Nanobody contacts on a DUF3303 protein

The surface this nanobody covers on its target, a DUF3303 domain-containing protein from Rhodospirillales, is a charged helix lying beside a beta strand. The helix offers arginines and aspartates, while the strand offers backbone groups for hydrogen bonding.

Target sequence: MAHAMFKRYKVLFTRPLPGLRPGRPERDAMVERLKRFASQNGMAGDLHAIAPNAGFGILEIQCTDKLARRLSDLSDVESVLEA

Starting nanobody: DVQLVESGGGLVQPGGSLRLSCAASGFISSIGEMSWFRQAPGKEREFIGAIEWSDGTTYYAVSEKGRFTISRDNSKNTLYLQMNSLRPEDTAVYYCAARRLSSSRVYGKPLRYWGQGTLVTVSS

The predicted pose of the binder on its target:
Amino acid sequence: MAHAMFKRYKVLFTRPLPGLRPGRPERDAMVERLKRFASQNGMAGDLHAIAPNAGFGILEIQCTDKLARRLSDLSDVESVLEA
Amino acid sequence: DVQLVESGGGLVQPGGSLRLSCAASGFISSIGEMSWFRQAPGKEREFIGAIEWSDGTTYYAVSEKGRFTISRDNSKNTLYLQMNSLRPEDTAVYYCAARRLSSSRVYGKPLRYWGQGTLVTVSS
């Protein structure tokens, strides 16, 4: 079941993020990084939602376990925690 | 408490084949996934594929064109990467990685185990 595959995760990025000031530019960069990674790896369908309120290097998403594991292997991601 | 040792890298001509091995030792009963990555000079580490250790299900990066095959030997706790039709752009350090069975809610660097890597050079 497609909906049974999505879980809530918190993505913790390593800090400081490259070339970015904290706040909205940081959040926008994290979102762009995540969307670009999913698209480039054929996993756009594995990313269900991105929460609008993120901060302090943390982005909350709904995605498959597969995408969560691949995100956790990125050099600028410290961990991915199921919420 | 999990140790991974890659082997089988070396120099190979374009069109050739190599089989990489990754022997797992230590506290291996908790391994849930094993994976292959590679990193070419100046590039980010690239996922190649993984195997679910419990049932042997494999999956590969979308960019993989079917030249690489992941397999395992449970009796030796060894992961394999068979690489065929090698090209110069396959030149990289190849890494084995393992992830513990996750009843935990954490994926990431503290729960990942990495080998030291084995160099594959594809050159005429």

All structures here are computed, and every verdict on binding is a prediction from a modeled interface, not a measurement. Numbering is sequential along each chain, with no antibody scheme.

At the start, binder Glu33 forms salt bridges with target Arg69 and Arg70, binder Glu52 with target Arg69, and binder Arg99 and Arg112 with target Asp73. CDR3 pairs its backbone with the target strand, and framework Phe37 and Phe47 lean on the helix. Each mutant is made from, and compared with, the best nanobody so far, called the working design.

The first mutant combines p.Tyr59Asp in CDR2 with p.Gly108Asn in CDR3 and is predicted to be neutral. Tyr59 only grazes target Arg69, whereas Asp59 meets target Lys66 and pairs with Arg70; Asn108 rests on target Ser79. However, binder Glu52 loses its salt bridge and Tyr107 its hydrogen bond to target Asp65, so gains and losses may cancel.

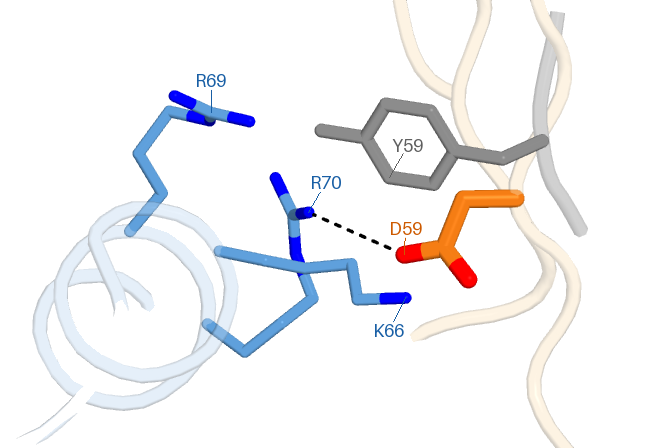
The p.Tyr59Asp mutation, with the old side chain gray, the new one orange, and target Lys66, Arg69 and Arg70 blue. The close-ups each come from a single predicted structure, whose polar contacts are dashed; only those that persist from model to model count as bonds in the text.

In CDR3, p.Tyr107Thr ranks worse. The tyrosine lies against target Tyr9, Ala68 and Arg69, hydrogen-bonds to Asp65 and pairs its backbone with Val80. The mutant cannot be placed reliably, but threonine is probably too short to span this site.

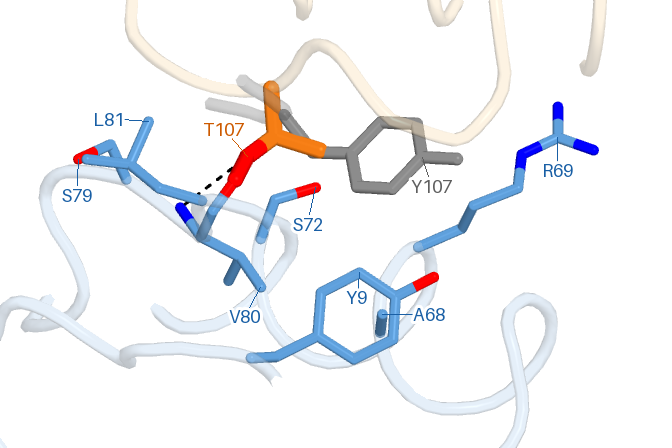
The p.Tyr107Thr mutation among target Tyr9, Ala68, Arg69 and Val80.

Pairing p.Glu33Arg in CDR1 with p.Arg99Ser in CDR3 gives a predicted loss. Arginine at 33 would face target Arg69 and Arg70 with like charge, and serine at 99 cannot form a salt bridge with target Asp73. Either could matter, and the mutant's pose is uncertain.

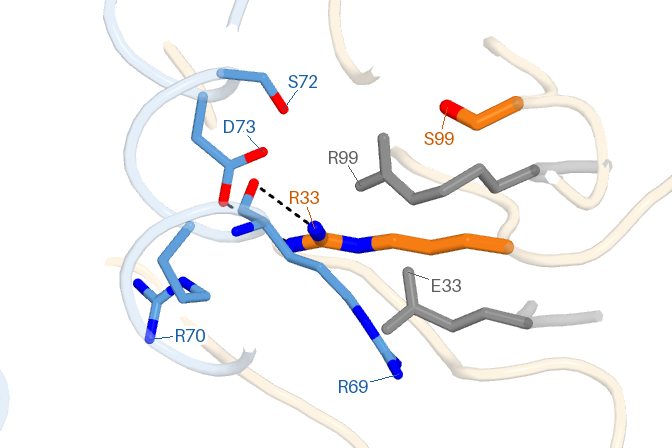
The p.Glu33Arg and p.Arg99Ser mutations beside target Arg69, Arg70, Ser72 and Asp73.

With p.Glu52Tyr in CDR2, the ranking hardly moves. The salt bridge to target Arg69 gives way to packing against that residue, and binder Tyr59 settles against target Arg70. Aromatic rings suit arginine, which may offset the lost charge pair.

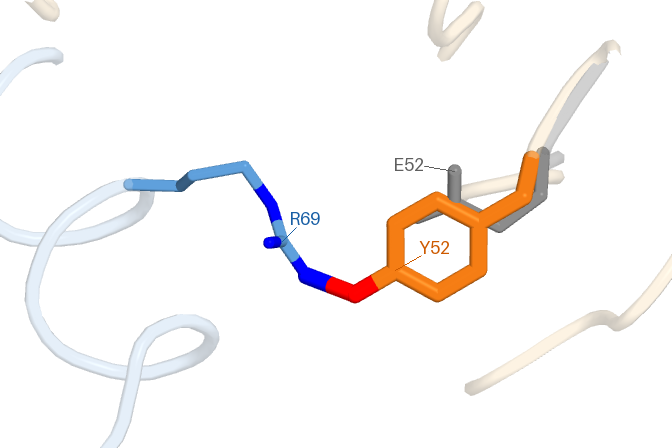
The p.Glu52Tyr mutation next to target Arg69.

The CDR3 mutations p.Arg105Lys and p.Arg112Lys are together predicted to be neutral. Lys105 keeps the backbone bond to target Glu82, though it sits near target Lys7, and Lys112 keeps the salt bridge to target Asp73. Binder Arg99 loses its bonds to target Ser72 and Asp73 at no evident net cost.

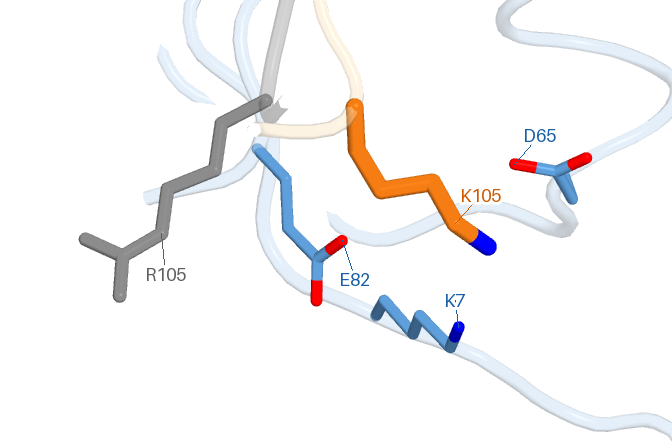
The p.Arg105Lys mutation with target Lys7, Asp65 and Glu82.

Also in CDR3, p.Lys109Thr ranks about the same. Lysine's contacts with target Ser75 and Glu78 are replaced by a backbone hydrogen bond to Ser72. The pose shifts, adding packing on target Arg69 and Val80 while breaking polar links to Arg33, Asp65 and Glu82. A similar rank can thus conceal a different interface.

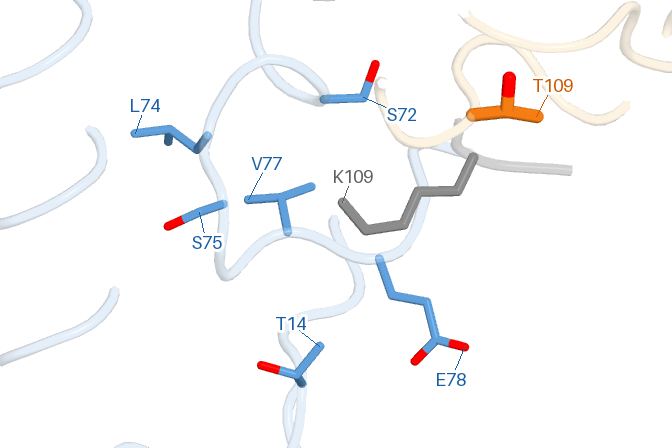
The p.Lys109Thr mutation near target Ser72, Ser75 and Glu78.

The CDR1 mutation p.Ser35Glu is predicted to be deleterious. Serine just brushes target Arg70, so an acid might seem a natural partner. No dependable pose emerges; perhaps the longer, charged side chain does not fit so close to binder Glu33.

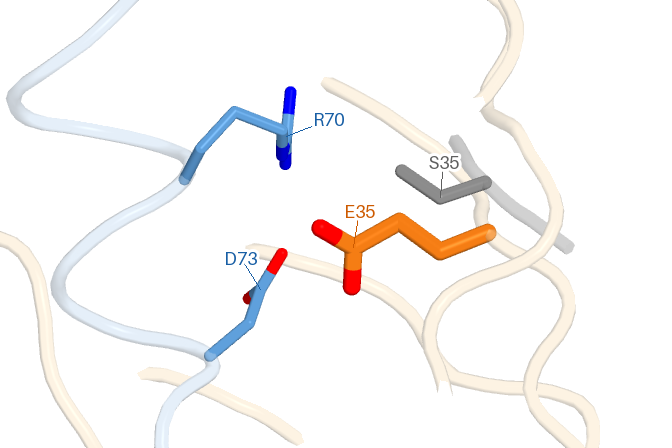
The p.Ser35Glu mutation beside target Arg70 and Asp73.

Back in CDR2, p.Tyr59Gln brings no clear predicted change. In place of tyrosine's glancing contact with target Arg69, glutamine lies against target Lys66 and Arg70 and hydrogen-bonds to the latter. Added contacts need not improve a design.

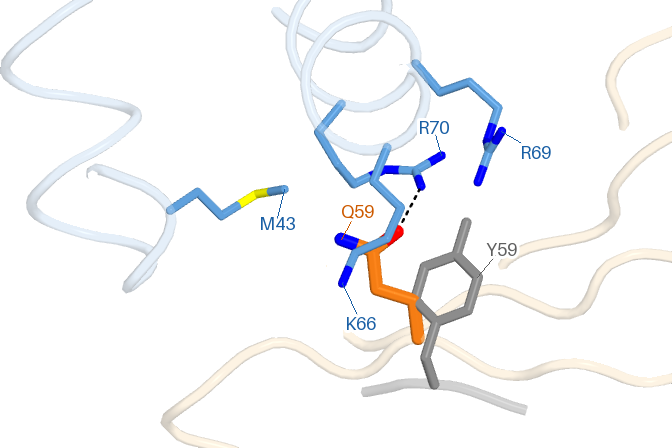
The p.Tyr59Gln mutation with target Lys66, Arg69 and Arg70.

A mutant carrying p.Glu52Asp in CDR2 and p.Arg112Glu in CDR3 ranks worse. Its geometry is unresolved, but the shorter acid may not reach target Arg69, and Glu112 would repel target Asp73, the former partner of Arg112. The two effects cannot be separated.

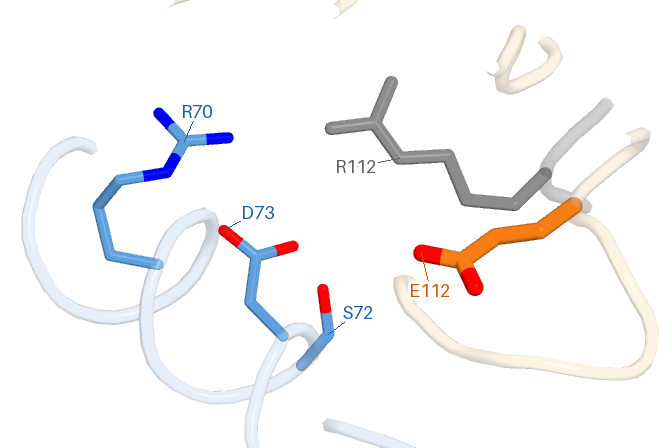
The p.Arg112Glu mutation near target Arg70, Ser72 and Asp73.

The prediction for p.Ser35Thr in CDR1 is neutral. Threonine, like serine, only skims target Arg70. Taken with the glutamate result, this suggests a position suited to small, uncharged side chains.

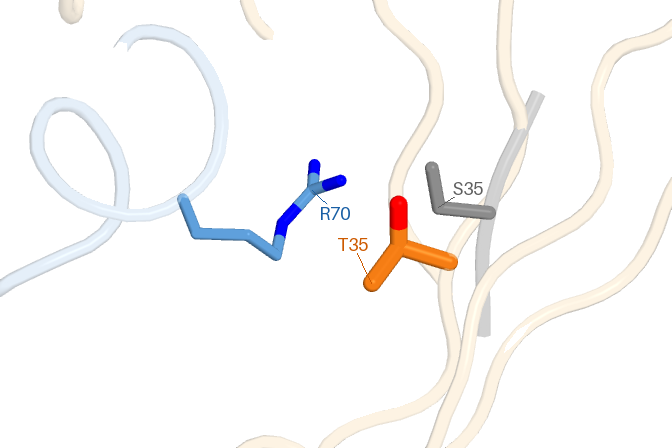
The p.Ser35Thr mutation next to target Arg70.

A different ring in CDR3, p.Tyr107Trp, gives a predicted loss. Tryptophan lacks the hydroxyl that bonds to target Asp65 and may be too bulky between target Tyr9, Ala68 and Arg69, although there is no trustworthy pose to confirm this.

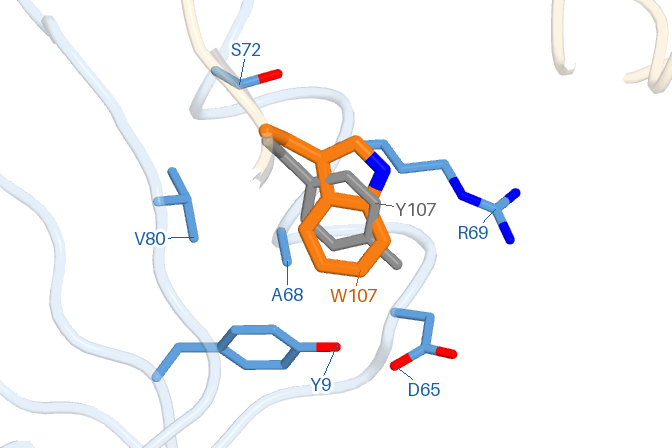
The p.Tyr107Trp mutation among target Tyr9, Asp65, Ala68 and Arg69.

The CDR3 mutation p.Ser104Gly ranks far better, and this mutant replaces the starting nanobody as the working design. Neither serine nor glycine holds a steady contact with the target, but neighboring Arg105 now rests against target Lys7 and Tyr9. Glycine's backbone freedom may let the loop seat that arginine more favorably.

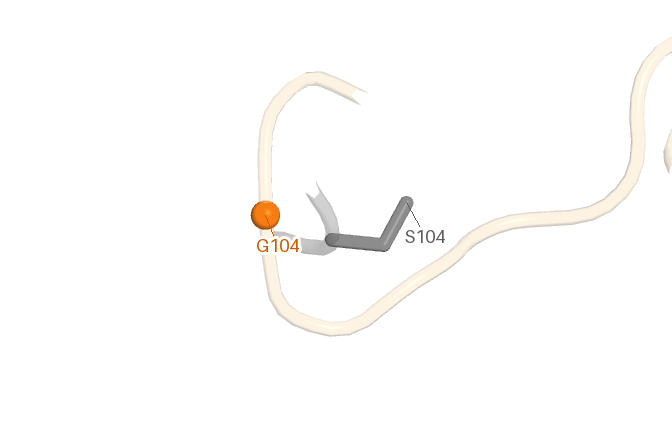
The p.Ser104Gly mutation, with no target residue close enough to be drawn.

Combining p.Arg105Tyr and p.Arg112Tyr in CDR3 produces a large predicted loss. In the working design, Arg105 forms salt bridges with target Asp65 and Glu82, and Arg112 with target Asp73. The mutant has no reliable placement, and losing charge at either position or both is a plausible cause.

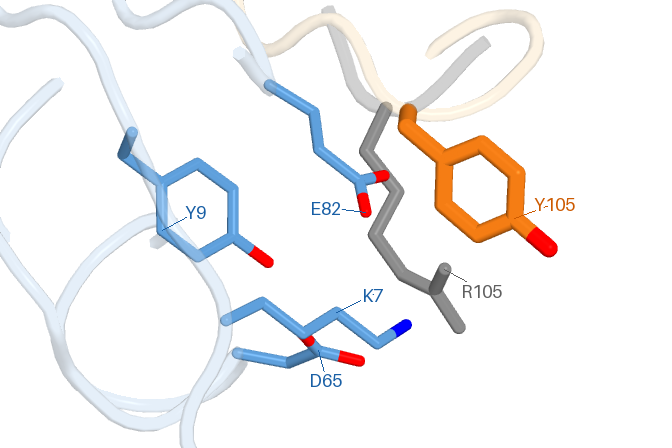
The p.Arg105Tyr mutation with target Lys7, Tyr9, Asp65 and Glu82.

The CDR3 pair p.Arg99Lys and p.Arg105His is predicted to be strongly deleterious. Lysine retains the charge facing target Asp73, but histidine is short and mostly uncharged, probably a poor partner for target Asp65 and Glu82. With no firm pose and neither mutation tried alone, the blame remains uncertain.

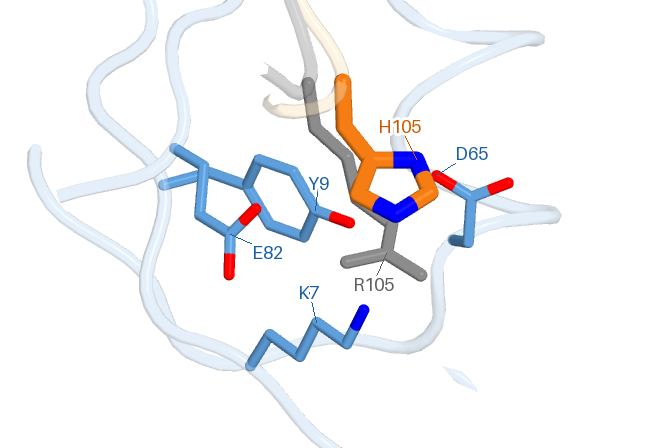
The p.Arg105His mutation beside target Lys7, Tyr9, Asp65 and Glu82.

Together, p.Arg99Gln and p.Leu101Arg in CDR3 give a predicted gain, and both join Gly104 in the working design. Arg99 pairs with target Asp73 but lies near the positive Arg69 and Arg70; Gln99 makes no persistent contact, nor does either residue at 101. Binder Arg112 gains a hydrogen bond to target Ser72 and no longer sits close to Arg70. Reduced repulsion may explain the gain, though neither mutation can be credited alone.

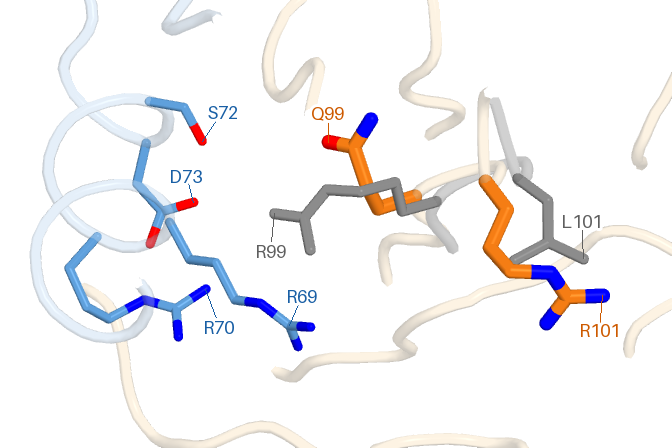
The p.Arg99Gln and p.Leu101Arg mutations with target Arg69, Arg70, Ser72 and Asp73.

On this background, p.Tyr107Gln in CDR3 ranks far worse. Glutamine can form hydrogen bonds but has no ring to lay against target Asp65, Ala68 and Arg69. Its placement is uncertain, yet the threonine and tryptophan results also point to a need for tyrosine's particular shape.

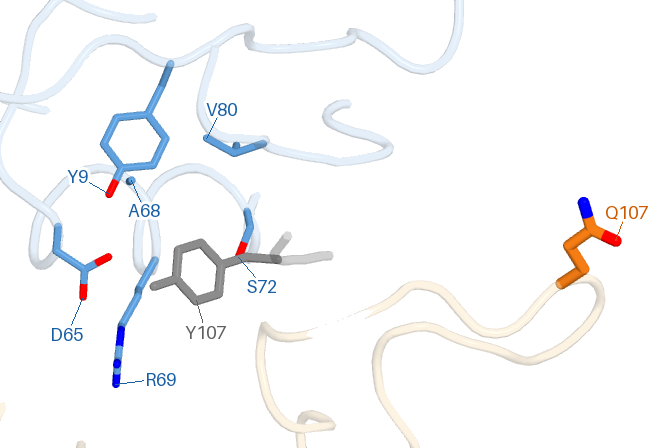
The p.Tyr107Gln mutant laid onto the earlier design's pose, with target Tyr9, Asp65, Ala68 and Arg69.

In CDR2, p.Ala50Asp with p.Glu52Trp brings a large predicted loss. Ala50 has only marginal contact with target Arg70, while Glu52 pairs with target Arg69. Since tyrosine is tolerated at 52, the missing salt bridge seems an insufficient explanation. Tryptophan's bulk or a poorly accommodated aspartate may contribute, but the model settles on no clear pose.

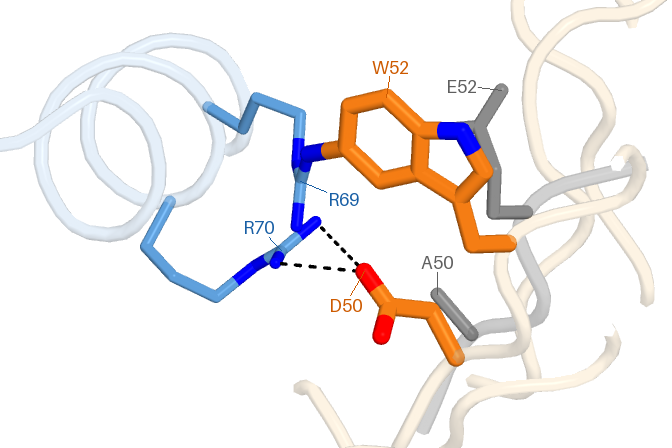
The p.Ala50Asp and p.Glu52Trp mutations near target Arg69 and Arg70.

The best design overall carries p.Arg99Gln, p.Leu101Arg and p.Ser104Gly. It ranks far better than the start, and its interface is predicted with moderate confidence.

Final nanobody: DVQLVESGGGLVQPGGSLRLSCAASGFISSIGEMSWFRQAPGKEREFIGAIEWSDGTTYYAVSEKGRFTISRDNSKNTLYLQMNSLRPEDTAVYYCAAQRRSSGRVYGKPLRYWGQGTLVTVSS

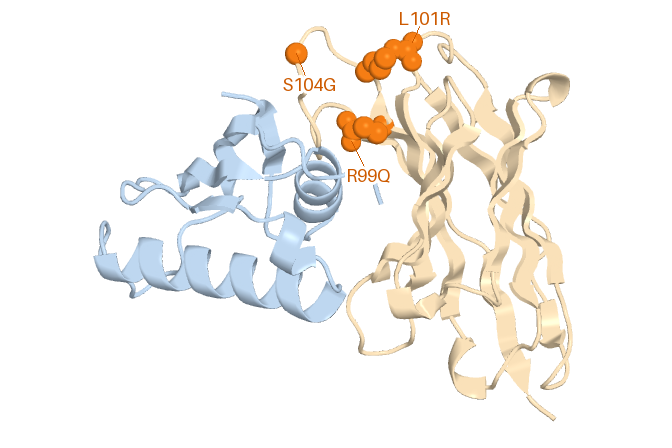
The whole final complex, with the target pale blue, the binder pale orange, and side chains that differ from the start as orange spheres.

Against this target, the predictions favor a CDR3 whose backbone at 105, 107 and 109 pairs with target Glu82, Val80 and Glu78. Tyrosine at 107 outranks every replacement tried. Positive side chains at 105 and 112 suit the target's acids, and glycine at 104 appears to help indirectly. Gln99 and Arg101 are favored as a pair.

On the helix, the favored design meets target Arg69 and Arg70 with Glu33, supported by Glu52, while framework Phe37, Phe47 and Val62 cover target Asp73, Arg70 and Asn41. Binder positions 59, 108 and 109 accept some change, and 52 accepts tyrosine. The predictions argue against glutamate at 35 and, from paired mutations only, against reversing charge at 33 or 112, removing it at 105, or combining Asp50 with Trp52. Placing an acid near the target's arginines is not enough for a predicted gain.